The target is a DUF1499 domain-containing protein from Acidimicrobiales, possibly a single domain of it.

Target sequence: MRLDPCPSSPNCVCSQDDPSDSQHYIEPLEYDGPAETAVNVIASVIESSTGAVISSRTVDRVDAVFTTRFFRFKDDVSFLVDTETKKIHFRSASRVGKSDLGANRKRLSALLPKIKAKL

The binder is an 85-residue helical minibinder, starting as: QEYEAHLKFFKNNKEEFIEHSPEIIKFAQKVGSLSIAKKILNIVEKHLEEDPHDKELIKLKSQIEEVIKEIKKEDKKKKKKKKKQ

Computed backbone of the complex, before any changes:
């Protein structure tokens, strides 16, 4: 199971991209305990997030769409729970535009502490 | 026009304007309207009158100026293509 690599555009961050690619790379989150608990926590945090709708959920993955407040642009967010490495991987990418002005990274930086606190 | 109400709100609410600047810039880029982009620049400049050293506003000014430059470049391309036809 893998997340799609980021395209060349700067409006994407992914924890499975090359760590030397500082524009796209974001460090994965480590977790302990059952993967099912991690998936439930991720889904719960997304469900409490303004403008977020879960579009798909499996035993190890959560996909969501975030919609911006005023102009309603959509960003795709995916979480993947890796049981072998005990890491939560994630990707946040805008559907349109060139630059996201750091919005995708900022979104994950806000979500990840909330997820970690509930693990 | 829904965007006009949003711009009026941002003109009166500096913190919301800064907080939502990524989608504001994305909107200006998508629409490609010099008039709308200049309205956004005017909002930045109004807030800078009260807080001239705000780093977020200075950054946002640079970002919207780049959008304006891109729009002007695209308008020249359209004018050249229209004249060629």
């Amino acid at each position: 199971m893998r997340l799609d690599p980021c395209p060349s555009s700067p409006n994407c961050v992914c924890s499975q991209d090359d760590p030397s690619d500082s524009q796209h790379y974001i460090e994965p989150l480590e977790y302990d305990g059952p993967a099912e608990t991690a998936v439930n926590v991720i889904a719960s945090v997304i469900e409490s997030s303004t403008g977020a709708v879960i579009s798909s959920r499996t035993v190890d993955r959560v996909d969501a769409v975030f919609t911006t407040r005023f102009f309603r642009f959509k960003d795709d967010v995916s979480f993947l729970v890796d049981t072998e490495t005990k890491k939560i991987h994630f990707r946040s990418a805008s559907r349109v535009g060139k630059s996201d002005l750091g919005a995708n990274r900022k979104r994950l930086s806000a979500l990840l502490p909330k997820i970690k606190a509930k693990l | 026009q829904e965007y006009e109400a949003h711009l009026k709100f941002f003109k009166n609410n500096k913190e919301e304007f800064i907080e939502h600047s990524p989608e504001i810039i994305k909107f200006a880029q998508k629409v490609g309207s010099l008039s709308i982009a200049k309205k956004i620049l005017n909002i930045v400049e109004k807030h800078l009158e009260e807080d001239p050293h705000d780093k977020e506003l200075i950054k946002l000014k640079s970002q919207i100026e780049e959008v304006i430059k891109e729009i002007k470049k695209e308008d020249k391309k359209k004018k050249k293509k229209k004249k060629k036809q």

The target's site has two hydrophobic patches: loop residues Phe70 and Phe71 with strand residue Phe73, and Leu101 with Ala103. Thr68, Arg69, Asp75 and Ser94 offer polar partners.

Every structure and binding verdict here comes from computation, not measurement. Each variant mutates the parent sequence, the best binder so far.

Q: Does E19Y with F27W reduce the binder's predicted affinity? Binder Glu19 has no lasting contact, while Phe27 rests against target Phe71 and Phe73.

A: Yes, predicted affinity falls sharply. No reliable bound arrangement emerges. Tryptophan may be too bulky beside the two target rings, but Tyr19 could share the blame.

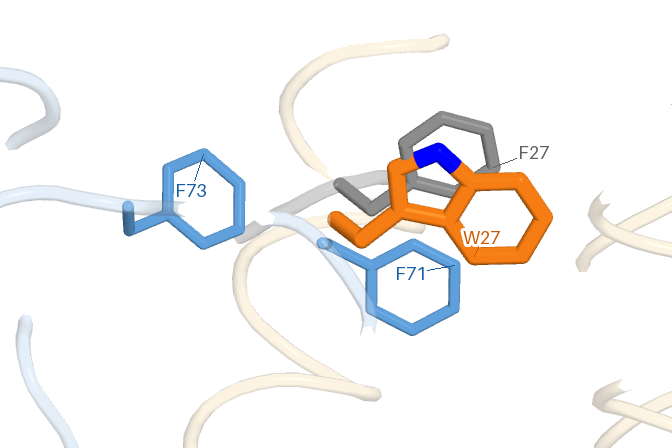
F27W beside target Phe71 and Phe73, with the old side chain gray, the new one orange and target residues blue. These views use one predicted model apiece and draw its polar contacts as dashes; the discussion ignores those that don't recur across predictions.

Q: Is the F10M, E19L, K26R variant predicted to bind better or worse? Binder Phe10 touches target Phe70 and Phe71, and Glu19 lacks a steady partner. Binder Lys26 meets target Phe73, salt-bridges Asp75 and hydrogen-bonds Ser94.

A: Worse, by prediction. Arg26 keeps those contacts and adds target Asp100, and Leu19 stays unengaged. Met10 reaches only target Phe70, so losing Phe71 is a plausible cause.

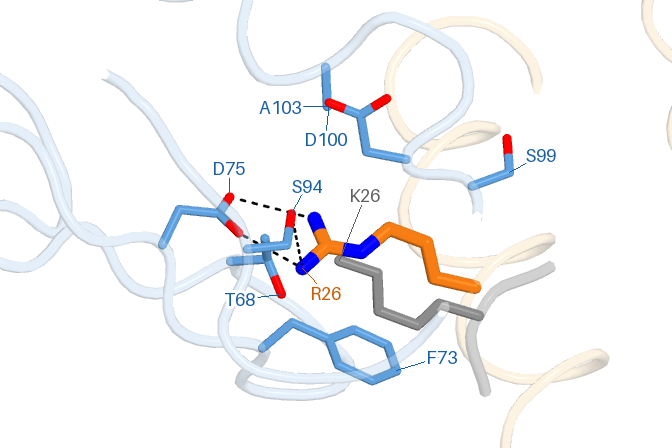
K26R among target Phe73, Asp75, Ser94 and Asp100.

Q: Is the H6F, K26Y variant expected to retain less affinity? Binder His6 touches target Phe70 and Phe71 and hydrogen-bonds the Phe70 backbone, while Lys26 engages target Phe73, Asp75 and Ser94.

A: Yes, far less is predicted, and the binder's placement becomes uncertain. Phenylalanine cannot supply histidine's hydrogen bond, and tyrosine may crowd position 26.

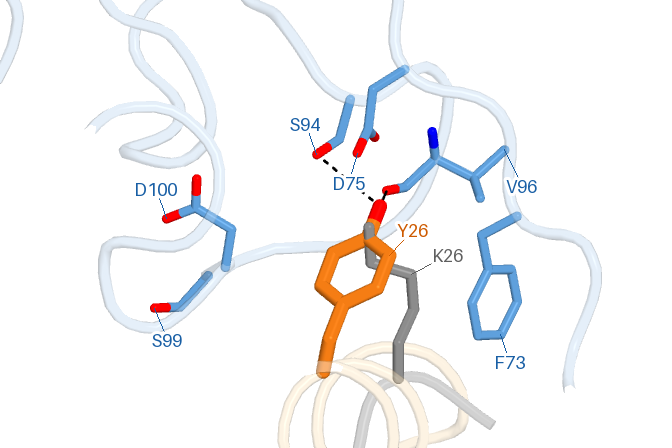
K26Y near target Phe73, Asp75 and Ser94.

Q: Would K26Q, F27M and Q63H tighten or loosen the modelled grip? Binder Lys26 contacts target Phe73, Asp75 and Ser94, Phe27 meets target Phe71 and Phe73, and Gln63 touches target Leu101.

A: They are predicted to tighten it, and this becomes the parent sequence. Gln26 keeps only target Phe73, while Met27 and His63 retain their predecessors' partners. The salt bridge therefore looks dispensable. Flexible methionine may fit the rings better, though no mutation can be credited alone.

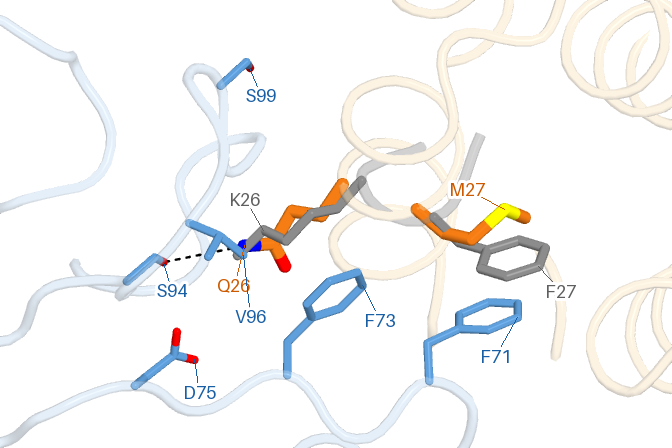
K26Q and F27M near target Phe71, Phe73, Asp75 and Ser94.

Q: Do F9L and M27L leave predicted binding unchanged? Binder Phe9 leans on target Phe70, and Met27 on target Phe71 and Phe73.

A: No, predicted binding goes down. Both leucines keep those partners, but binder Ile24 loses target Phe71. Their branched shapes perhaps disturb the packing nearby.

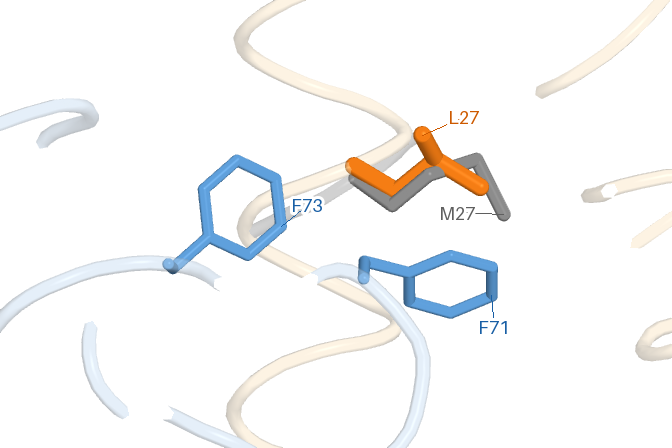
M27L beside target Phe71 and Phe73.

Q: Is the H6Y, F10L, I24F variant a gain or a loss for computed binding? Binder His6 and Phe10 each touch target Phe70 and Phe71, and Ile24 touches the latter.

A: A large predicted loss. Phe24 reaches both rings, but Tyr6 loses the backbone hydrogen bond and target Phe71. Binder Leu10 and Phe9 both disengage, suggesting that the first helix no longer seats well.

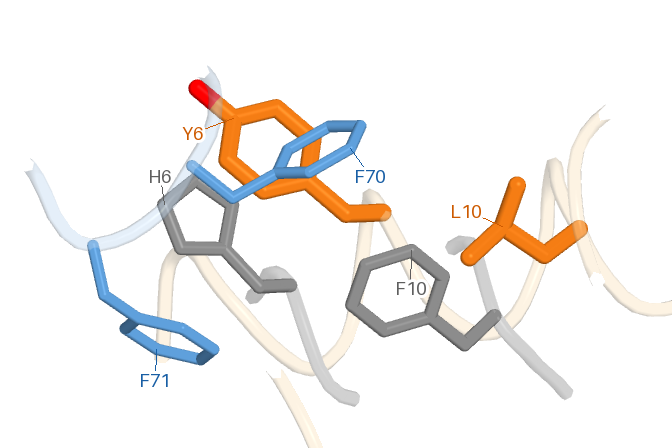
H6Y and F10L with target Phe70 and Phe71.

Q: Do E23R and Q29N reduce computed affinity? Binder Glu23 hydrogen-bonds target Thr68 and the backbone of Arg69, Phe70 and Phe71. Binder Gln29 only grazes target Gly97, Lys98 and Ser99.

A: Yes, predicted affinity drops steeply, with no convincing complex. A carboxylate can accept hydrogen bonds from several backbone NH groups and arginine cannot, which is the likelier cause, although Q29N is not tested separately.

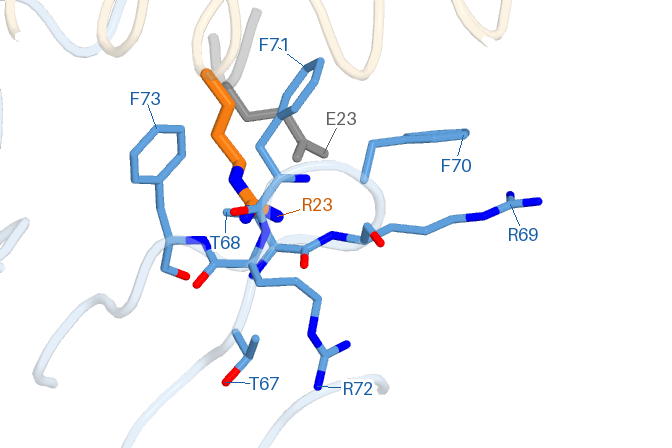
E23R, laid onto the parent's pose, beside target Thr68, Arg69, Phe70 and Phe71.

Q: Is the F10V, S21V variant expected to bind better or worse? Binder Phe10 spans target Phe70 and Phe71, and Ser21 brushes target Leu101.

A: Much worse, as computed, without a dependable placement. Valine is probably too short to replace the ring at 10, and may also crowd position 21.

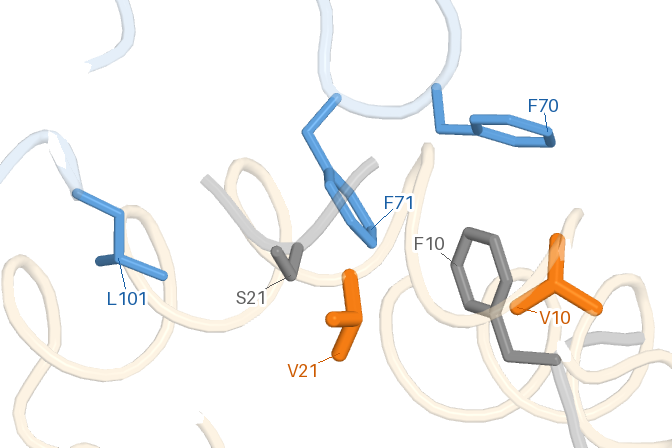
F10V and S21V, laid onto the parent's pose, with target Phe70, Phe71 and Leu101.

Q: Does the H20Y, P22M variant retain less predicted affinity? Binder His20 lies against target Arg69 and Phe70, and Pro22 against target Leu101 and Ala103.

A: Yes, it is expected to retain far less. Tyr20 now meets target Phe70 and Phe71, and Met22 meets target Asp100 and Leu101. Binder Glu19 gains a salt bridge to target Arg69, but binder His6 loses its contacts. The larger side chains may shift the binder out of register.

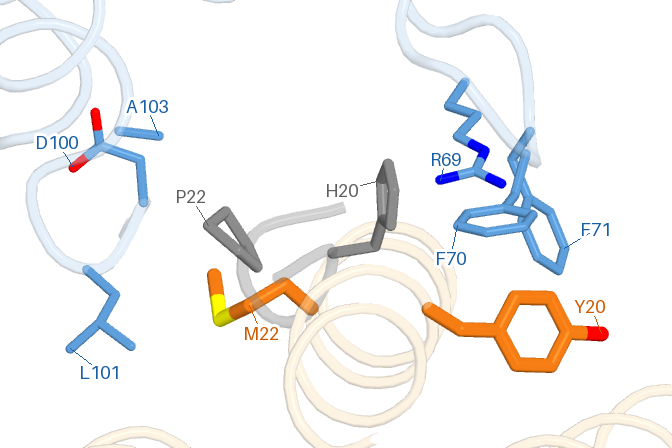
P22M and H20Y with target Arg69, Phe70, Phe71, Asp100 and Leu101.

Q: Would F10I and Q29H tighten or loosen the predicted grip? Binder Phe10 contacts target Phe70 and Phe71, while Gln29 skims target Gly97 through Ser99.

A: The modelled grip loosens greatly. His29 settles against target Lys98, but Ile10 misses target Phe71. Hydrophobicity alone seems insufficient at position 10.

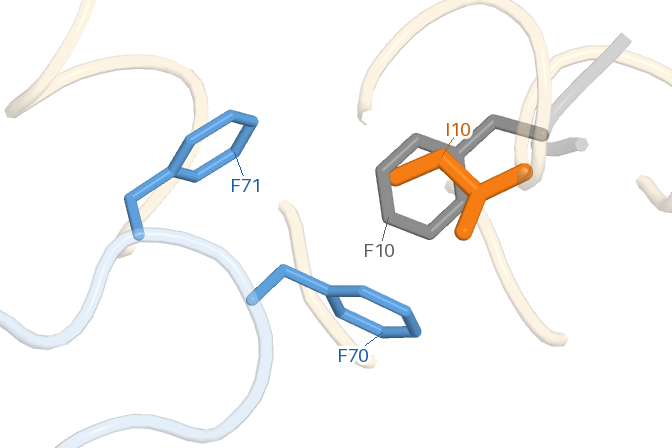
F10I beside target Phe70 and Phe71.

Q: Do F10M and H20L leave computed binding unchanged? Both old binder residues touch target Phe70, with Phe10 also on target Phe71 and His20 on target Arg69.

A: No, predicted binding falls heavily. Met10 has no stable contact, and Leu20 keeps only target Phe70. Binder Glu2 and Tyr3 move onto that ring as binder Phe9 leaves it and His6 loses its hydrogen bond, so the first helix appears to slip.

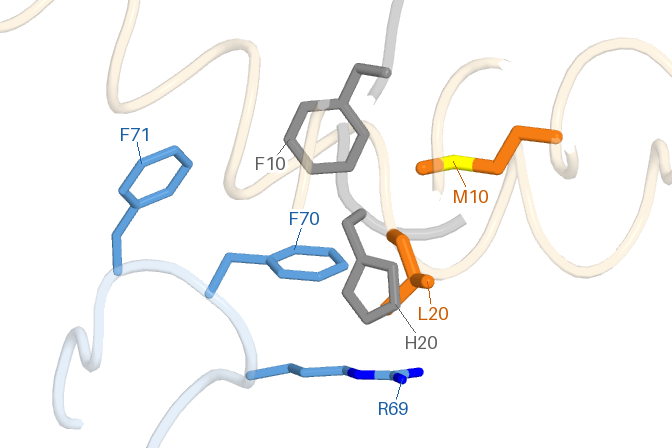
H20L and F10M with target Arg69, Phe70 and Phe71.

Q: Is F10A with L60I a gain or a loss for modelled binding? Binder Phe10 covers target Phe70 and Phe71, while Leu60 scarcely reaches target Leu101.

A: A severe loss is predicted. Neither new residue holds a steady contact. Removing the ring probably leaves the target's two phenylalanines poorly covered.

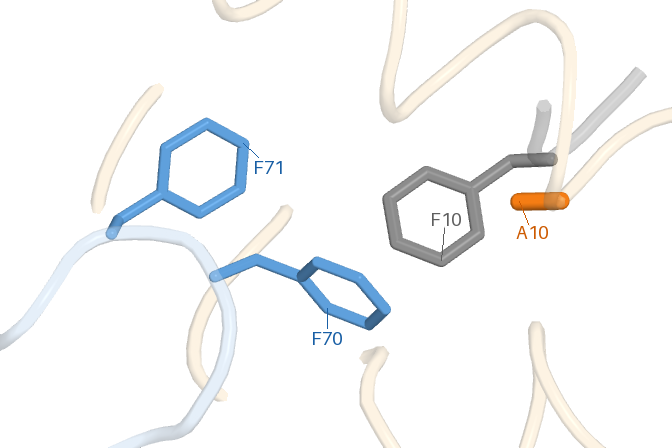
F10A beside target Phe70 and Phe71.

Q: Are S21A and K30V expected to reduce affinity? Binder Ser21 lightly touches target Leu101, and Lys30 rests on target Phe73.

A: No, they raise predicted affinity, and this becomes the parent sequence. Ala21 remains marginal, while Val30 touches target Phe73 and Val96. A compact nonpolar group plausibly suits that surface better than lysine, and alanine may stabilize the helix. Either could contribute.

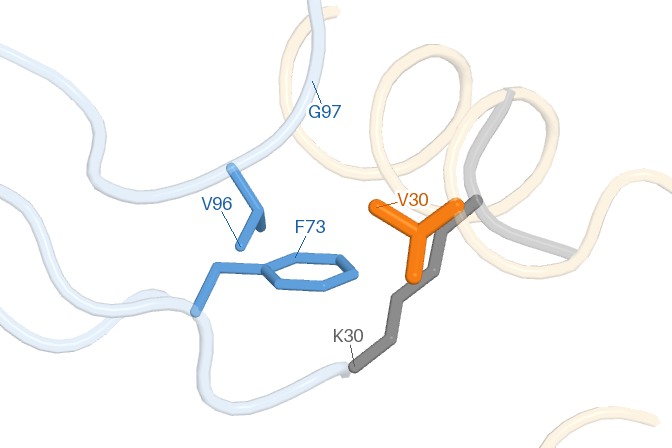
K30V near target Phe73, Val96 and Gly97.

Q: Is the H6A, P22A variant predicted to bind better or worse? Binder His6 hydrogen-bonds the target's Phe70 backbone and touches Phe70 and Phe71. Binder Pro22 meets target Leu101 and Ala103.

A: Neither; predicted binding is about the same, so the parent sequence stays. Ala6 keeps only target Phe71, which binder Ile24 loses, and Ala22 makes only glancing contacts. These thinner contacts do not explain the tie, but it suggests that neither old side chain is essential.

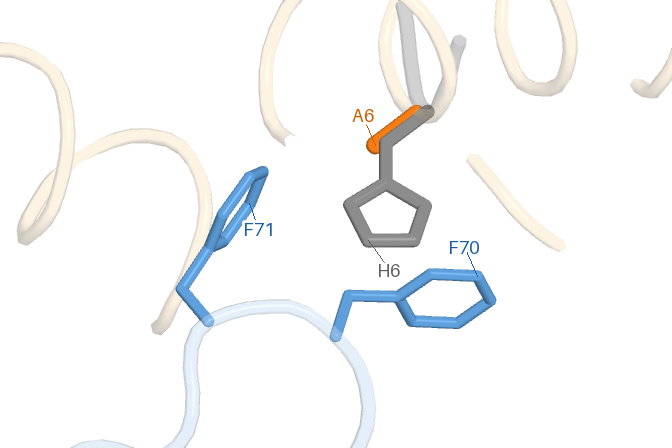
H6A beside target Phe70 and Phe71.

Q: Does the F9H, E66N variant retain less computed affinity? Binder Phe9 touches target Phe70, and binder Glu66 has no regular partner.

A: No, it is predicted to retain about the same, and is not carried forward. His9 still meets target Phe70, perhaps because another flat ring suffices, and Asn66 stays unengaged.

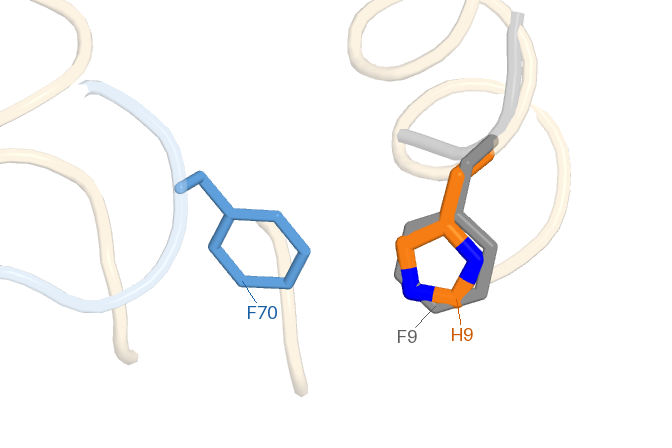
F9H beside target Phe70.

Q: Would H6N and F10Q tighten or loosen the modelled grip? Binder His6 and Phe10 both lie against target Phe70 and Phe71, with His6 adding its backbone hydrogen bond.

A: They loosen the predicted grip drastically. Asn6 touches only target Phe70, which Gln10 hardly reaches. Binder Glu2 and Tyr3 replace Phe9 on that ring, while Pro22 loses target Ala103 and Ile25 loses target Leu101. Polar replacements here seem to unsettle both patches.

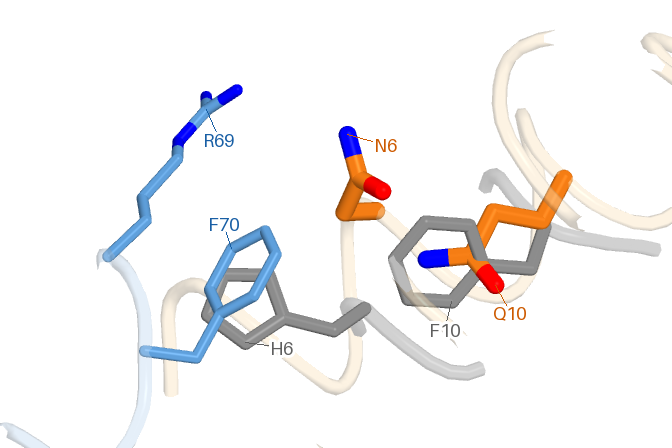
H6N and F10Q near target Arg69 and Phe70, with the old binder laid onto the new pose.

The best design carries S21A, K26Q, F27M, K30V and Q63H, and is predicted to bind better than the start: QEYEAHLKFFKNNKEEFIEHAPEIIQMAQVVGSLSIAKKILNIVEKHLEEDPHDKELIKLKSHIEEVIKEIKKEDKKKKKKKKKQ

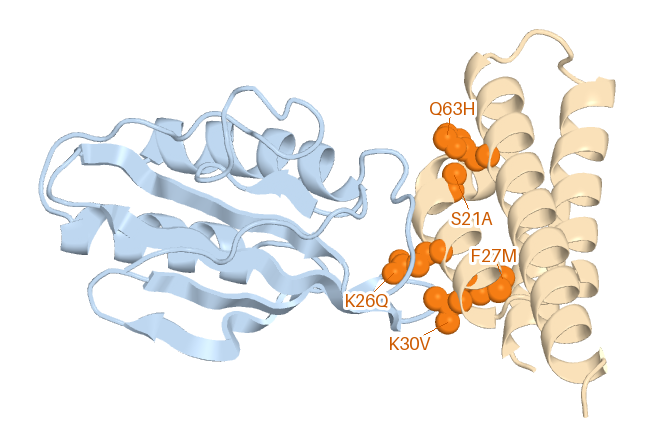
The final complex, with the target pale blue, the binder pale orange and side chains that differ from the start as orange spheres.

The predictions favor a binder that encloses target Phe70 and Phe71. Keep binder Phe10, since every variant replacing it fares worse, though always alongside other mutations. Keep binder Glu23 for its hydrogen bonds to the target loop. Binder His20, Ile24 and a flat ring at 9 complete the enclosure, and Glu16 pairs with target Arg69.

Around target Phe73 and Val96, they favor uncharged side chains of modest size: binder Met27, Val30 and Gln26, which hydrogen-bonds the target's Val96 backbone in the final model. Binder Gln29 likewise bonds to the target's Lys98 backbone, while binder Pro22, Ile25 and His63 cover target Leu101.

Alanine appears tolerated at binder positions 6 and 22. The predictions argue against combinations that put larger side chains at 6, 20, 22 or 27, a positive charge at 23, or a nonaromatic residue at 10.